# A helical minibinder on an archaeal phosphoesterase

The starting design is a 65-residue minibinder whose two helices lie against surface loops of a phosphoesterase from Candidatus Bathyarchaeota archaeon.

Target: MTKMLIIGDTHIPERAERISLEIEKYLRNHEFNLVLCTGDLTSAKILSFLESIAKTYCVLGNMDDLDLPSEIKFRINELKIGIIHGDQIYPRGDERKLLNKAIENDLDVIISGHTHRLSIKEKKIHNKKVLLLNPGSATGVWSGGNASFIPSFIDITVSNEKIEGRALELYGRRFNITYFSFIKAT

Starting design: QRRRNRREFRRIQRNFRELYENMQERFFGAVRRGDGRRARFLYRPHAEHFEFLFRRLARFLRRLQ

This is the structural model for those sequences.
Amino acid sequence: MTKMLIIGDTHIPERAERISLEIEKYLRNHEFNLVLCTGDLTSAKILSFLESIAKTYCVLGNMDDLDLPSEIKFRINELKIGIIHGDQIYPRGDERKLLNKAIENDLDVIISGHTHRLSIKEKKIHNKKVLLLNPGSATGVWSGGNASFIPSFIDITVSNEKIEGRALELYGRRFNITYFSFIKAT
Amino acid sequence: QRRRNRREFRRIQRNFRELYENMQERFFGAVRRGDGRRARFLYRPHAEHFEFLFRRLARFLRRLQ
């Protein structure tokens, strides 16, 4: 079983001062094998913080001035996972274009950010299922679009070809948790 | 020092511009459509984010002296 944190768009220090205490406590009280980061951190201190939690795969966001790749692809068990920031997609968050990107790269899961709006979507095309994940903004800050203004992130566990996930939204000092699952099509 | 200050100032300006554009599209958009519930929901986040940016600008200005 592989436990992964999916997080991004913190925009520290440019739009927020810190990740909230509630989120920091959650991250430190759970064990993760990997951190998948959608970028727009923008401080190297935030990247160092994520690395202190677990091995971190982080992509370059449009506001970052860090030495990071624009895209990352990797495999966990039989699941092919891709990470992009999402500024390559216009209009921002366009699900069809995200799906097309996943198909072009033979992905089962595509992870993106940029919108600052948590989203979990499953799409089917040509007998293949693709999971589209967006952790939103961990600090709940604005974007150039329809940001939620709600701090959020995603926590998933991958076993075999199955994902069990929790999407967490921080309202005040309490988490609202949405559960989801995904099984690769045969 | 001077290059770092100019870079920081340009990033502050960019953040003010983007927040204002967000407010124009979403908050004022809701007001123009008569969507009072949405406008009231958006007010506090925008106000808080502008307060943050003004605090950031104030810190920057203190360093220019």

Both helices touch target W142 and the P13–E17 loop. Helix 1 also reaches target M63 and N146, while helix 2 covers target F149. All structures and rankings here come from computation, and no affinity is measured.

Each design alters the working design, the best so far, and replaces it only by scoring above it. Substitutions always refer to the binder.

## Contacts with target R15, M63 and F149

What does E18R+R26Q do? Binder E18 forms a salt bridge with target R15, and R26 hydrogen-bonds to target N146 and the A147 backbone.

Prediction: The design scores far below the start and has no reliable pose. Repulsion between the new arginine and target R15 is plausible, though neither substitution is isolated.

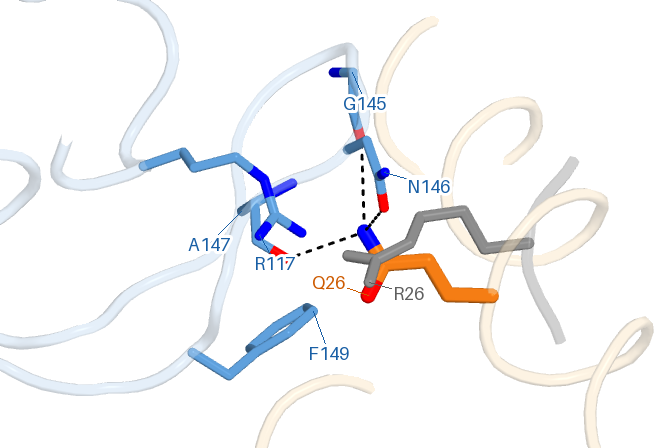
R26Q near target R117, N146 and A147, with the old side chain gray, the new one orange and target residues blue. Dashes in these pictures mark polar contacts in a single prediction; only those that persist from model to model count as bonds in the text.

What about P45F+H49I? Both original residues rest on target F149, and H49 also touches target V141 and W142.

Prediction: It scores far below the start, with its placement uncertain. Phenylalanine may crowd the site, or branched, nonpolar isoleucine may fit poorly against the loop.

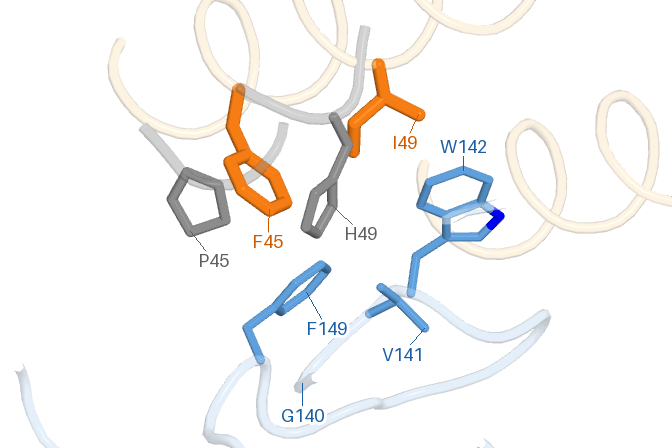
P45F+H49I beside target V141, W142 and F149.

Does R32A+R38E matter? Neither arginine keeps a steady contact with the target.

Prediction: The design scores level with the start. The replacements make no lasting contacts either, which probably explains the tolerance.

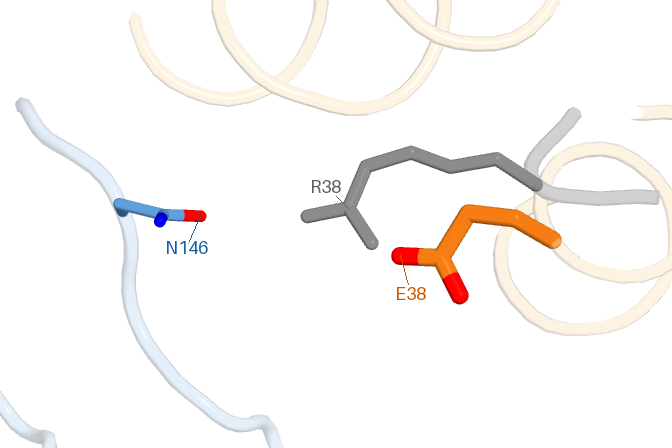
R38E with target N146.

What happens with E18A alone, which removes the partner of target R15?

Prediction: The score falls far below the start, and no dependable pose emerges. Here, alanine apparently offers too little to replace glutamate's charge and reach.

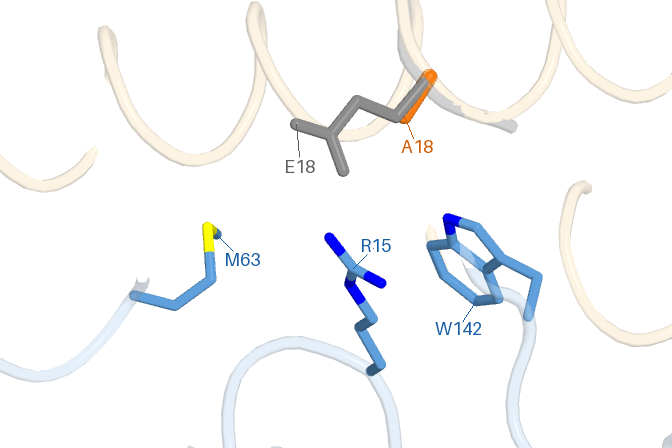
E18A laid onto the earlier design's pose, near target R15, M63 and W142.

How does R11H+P45E fare? Binder R11 pairs with target E14 and hydrogen-bonds to the M63 backbone, while P45 lies against target F149.

Prediction: It scores below the start, without a settled pose. Losing the salt bridge or putting a charge against an aromatic ring could be responsible.

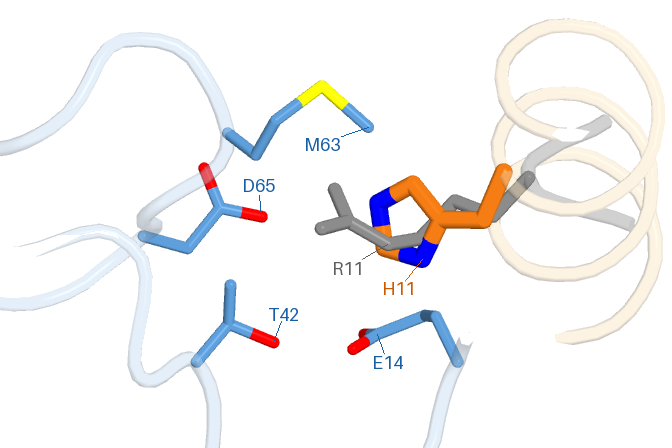
R11H near target E14 and M63.

## The target's P13–E17 loop

What follows from F52Y+R55Y? Binder F52 lies along target E14–E17, and R55 only grazes target E17.

Prediction: The score is essentially unchanged. Y52 hydrogen-bonds to the target P13 backbone and Y55 finds no steady partner. Binder R56 loses its hold on target E14, perhaps offsetting the new bond.

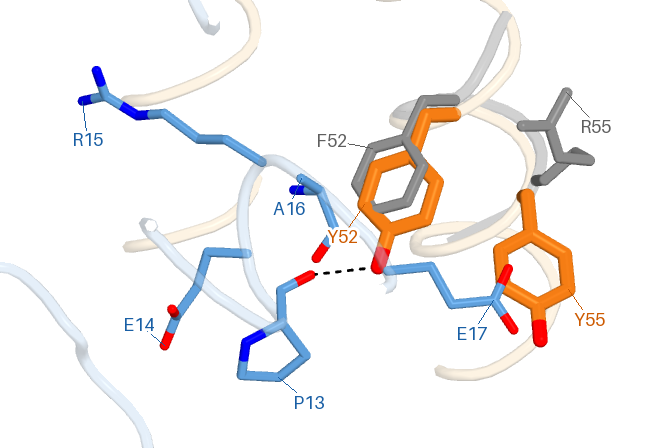
F52Y+R55Y along target P13–E17.

And R14H+E18D? Binder R14 leans on target M63, and E18 pairs with target R15.

Prediction: This design ties roughly with the start. H14 still touches M63, while D18 keeps the salt bridge and meets target S143 and G144. A shorter acid seems to serve the same role.

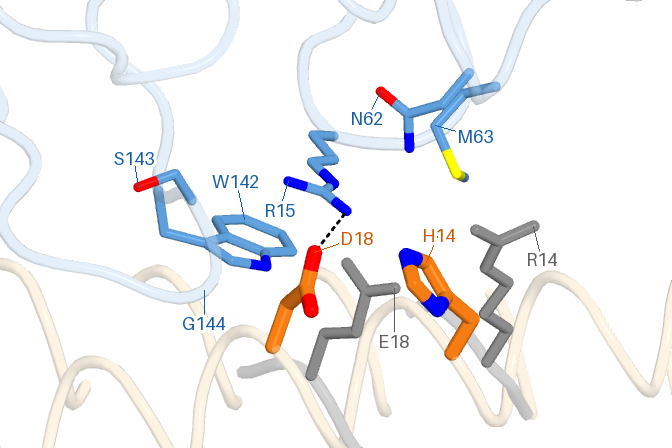
R14H+E18D near target R15, M63, S143 and G144.

## Around target W142

What does R26Q+H49Q bring? Binder R26 bonds to target N146 and A147 but sits near the positively charged target R117. Binder H49 touches target V141, W142 and F149.

Prediction: It scores above the start and becomes the working design. Q26 keeps its hydrogen bonds without the like charge. Q49 keeps the packing and adds hydrogen bonds to the backbone of target G140 and W142. Either could contribute, and the result suggests E18R caused the earlier drop with R26Q.

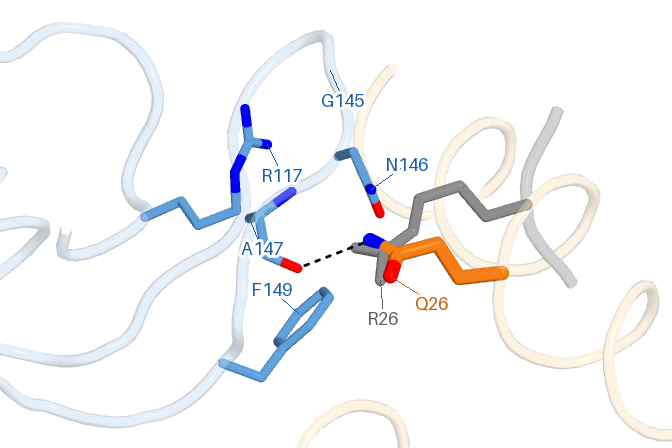
R26Q beside target R117, N146 and A147.

How does N15F+L42E compare? Binder N15 rests on target W142, and L42 on target F149.

Prediction: Scoring far below the working design, it lacks a trustworthy pose. A bulky ring may not fit beside W142, and glutamate is probably a poor partner for F149.

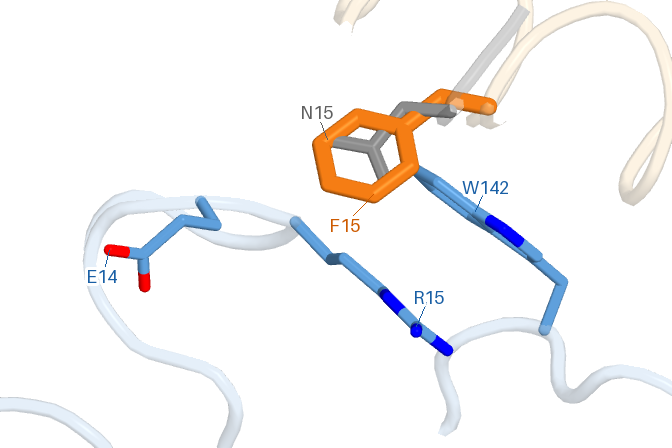
N15F near target E14, R15 and W142.

What comes of Q26A+F52Y? Binder Q26 hydrogen-bonds to target N146 and A147, and F52 covers target E14–E17.

Prediction: It scores about even, so Q26 and F52 stay. A26 only touches N146, while Y52 bonds to the backbone of target P13 and A16. The hydrogen bonds at position 26 appear dispensable, unless tyrosine compensates.

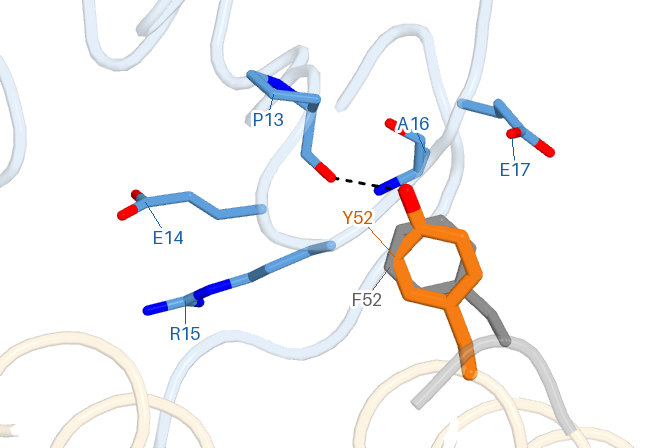
F52Y with target P13, R15, A16 and E17.

What about F52L+L53A? These neighbors cover target E14–E17 and W142, respectively.

Prediction: The design scores far below the working design, and its position on the target is unresolved. Shrinking both side chains probably removes too much packing.

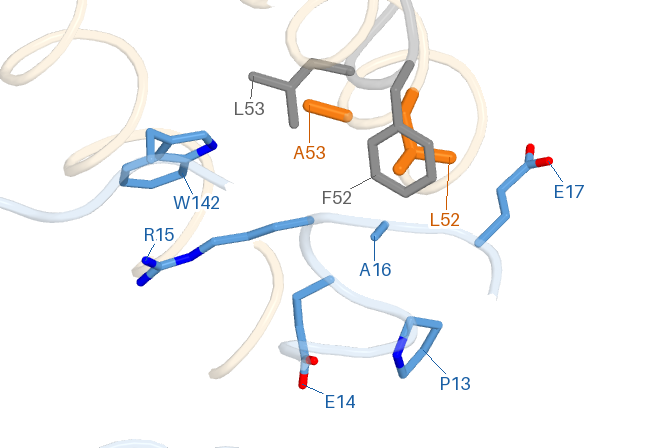
F52L+L53A facing target P13–E17 and W142.

What does N15D do alone? The asparagine sits against target W142.

Prediction: This design scores above the working design and replaces it. D15 still touches W142 and gains a salt bridge with target R15. Aspartate likely suits the site because it adds a complementary charge with almost no change in shape.

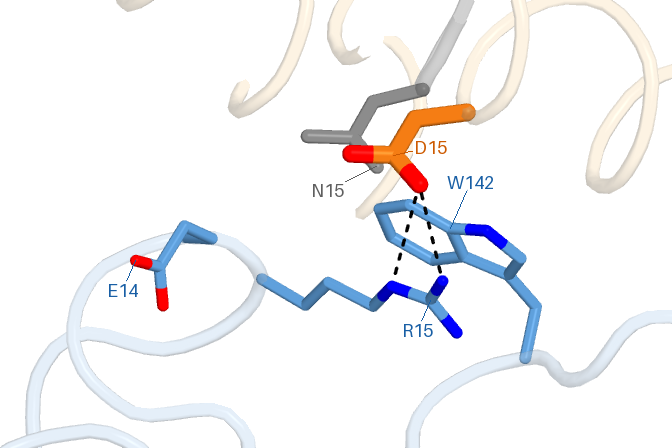
N15D beside target R15 and W142.

How does E18L+H46I fare? Binder E18 now contacts target G144 as well as R15, and H46 rests on target F149.

Prediction: It scores above the working design, and both substitutions carry forward. L18 packs against target W142 and G144, I46 stays on F149, and binder D15 gains a hydrogen bond to W142. With D15 serving target R15, position 18 may be free to trade charge for nonpolar bulk, although I46 could also account for the gain.

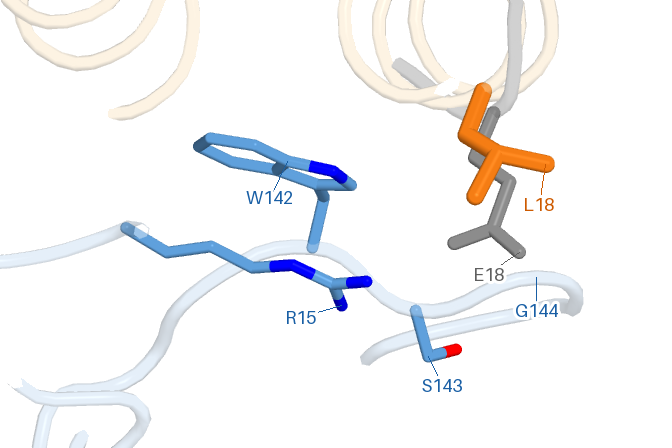
E18L among target R15, W142 and G144.

## The flanks at target E17 and N146

What happens with E25R+F52V? Binder E25 has no steady partner, while F52 spans target E14–E17.

Prediction: The score holds about level, and neither substitution is kept. R25 hydrogen-bonds to target N146 and the G145 backbone, while V52 reaches only target R15 and E17. A gain and a loss may be cancelling.

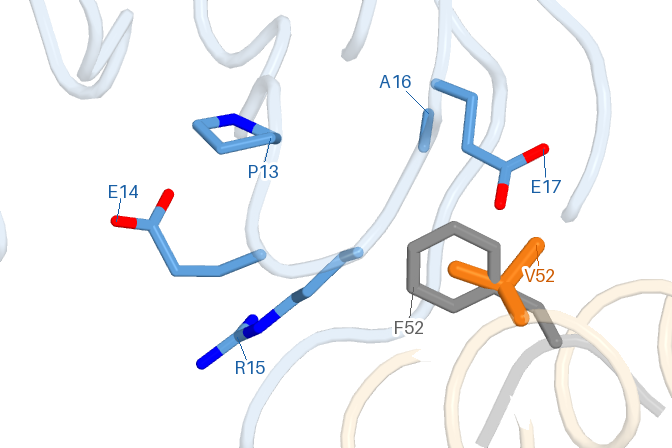
F52V against target R15 and E17.

And F41M+F52L? Binder F41 now packs against target I150 and Y171, and F52 against target E14–E17.

Prediction: It scores far below the working design. M41 keeps the same partners, L52 touches only target R15 and A16, and binder D15 loses its salt bridge and hydrogen bond. Reduced packing may contribute, but size alone cannot explain it, since the design with valine held level.

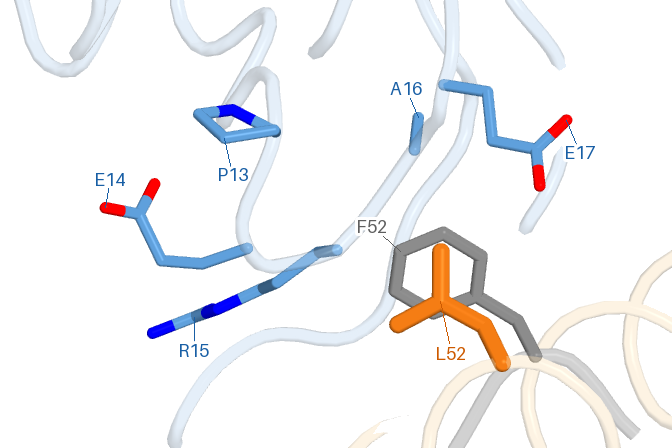
F52L against target R15 and A16.

What does Q26N+L53N change? Binder Q26 bonds to target N146 and A147, and L53 lies on target W142.

Prediction: The result scores far below the working design. N26 keeps the hydrogen bonds and N53 still touches W142, but binder D15 loses its salt bridge. Since position 26 tolerates alanine in another design, a polar amide replacing leucine on the tryptophan is the likelier cause.

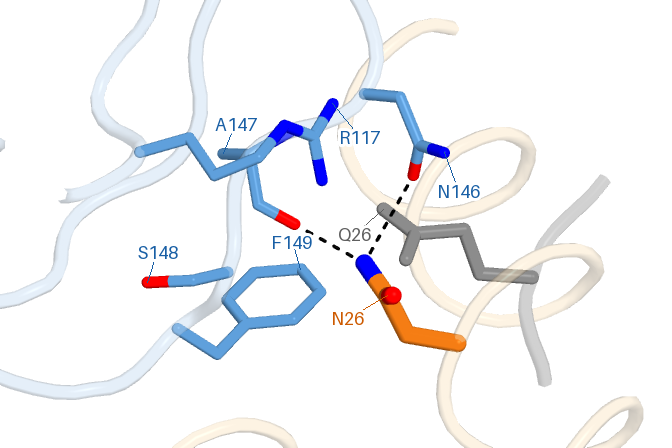
Q26N near target N146, A147 and F149.

How does F52Y+R55N compare? Binder F52 covers target E14–E17, and R55 here forms a salt bridge with E17.

Prediction: The two designs score about the same, so the working design stays. Y52 bonds to the backbone of target P13 and A16, while N55 loses touch with the target. Again, tyrosine's extra bonds bring no net gain.

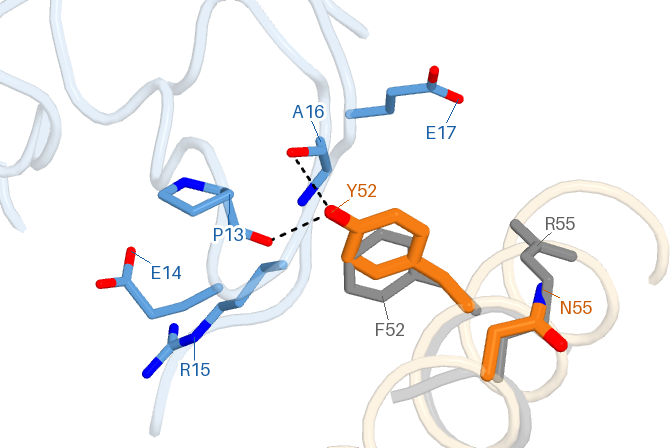
F52Y+R55N along target P13–E17.

What does N22S+E25R do? Binder N22 hydrogen-bonds to the backbone of target S143 and G145 and touches target F149. Binder E25 makes no steady contact.

Prediction: It scores above the working design and takes its place. S22 keeps only the F149 contact, while R25 bonds to target N146 and the G145 backbone. The long arginine seems to take over the hold on this loop, though the two effects are not separated.

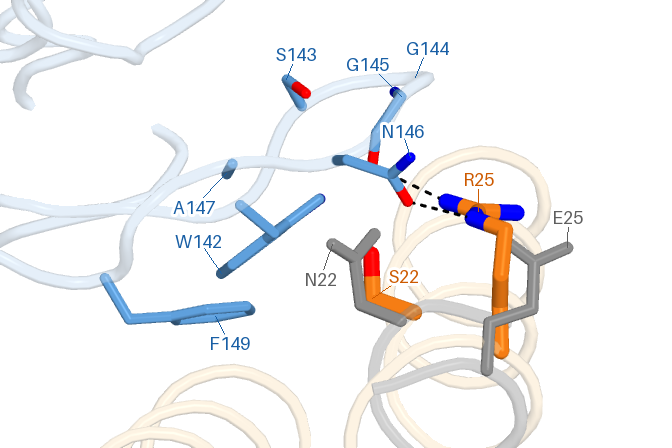
N22S+E25R beside target S143, G145, N146 and F149.

## The whole interface

That last design is the best overall. It carries N15D+E18L+N22S+E25R+R26Q+H46I+H49Q, scores far above the start and has a confidently predicted interface.

Final design: QRRRNRREFRRIQRDFRLLYESMQRQFFGAVRRGDGRRARFLYRPIAEQFEFLFRRLARFLRRLQ

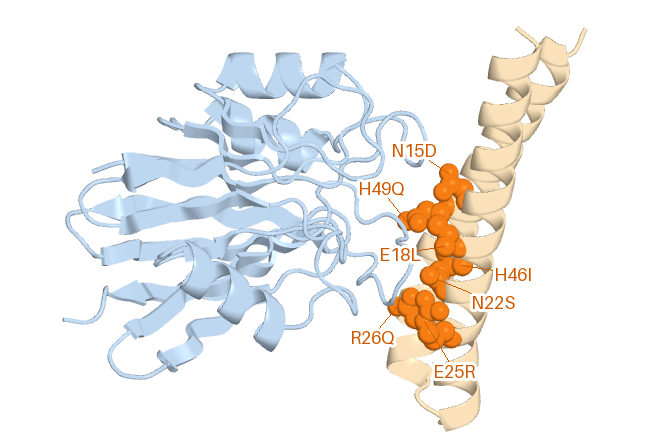
The final complex, with the target pale blue, the binder pale orange and side chains that differ from the start as orange spheres.

What does this target want from a binder? The predictions favor nonpolar cover for target W142 and F149, supplied by binder L19, L42, P45, I46 and L53, with F41 on target I150 and Y171. They favor an acid facing target R15: aspartate at binder position 15, after which leucine fits at 18. The target's G140–A147 loop suits hydrogen-bonding side chains such as binder Q49 and R25, alongside a small S22 and a neutral Q26. At binder position 52, phenylalanine and tyrosine both suit the target's P13–E17 loop.

The predictions argue against leaving target R15 without an acidic partner. Mostly on the evidence of paired substitutions, they also disfavor arginine at binder position 18, bulky rings at 15 or 45, acids against target F149, leucine at 52, and small or polar residues at 53.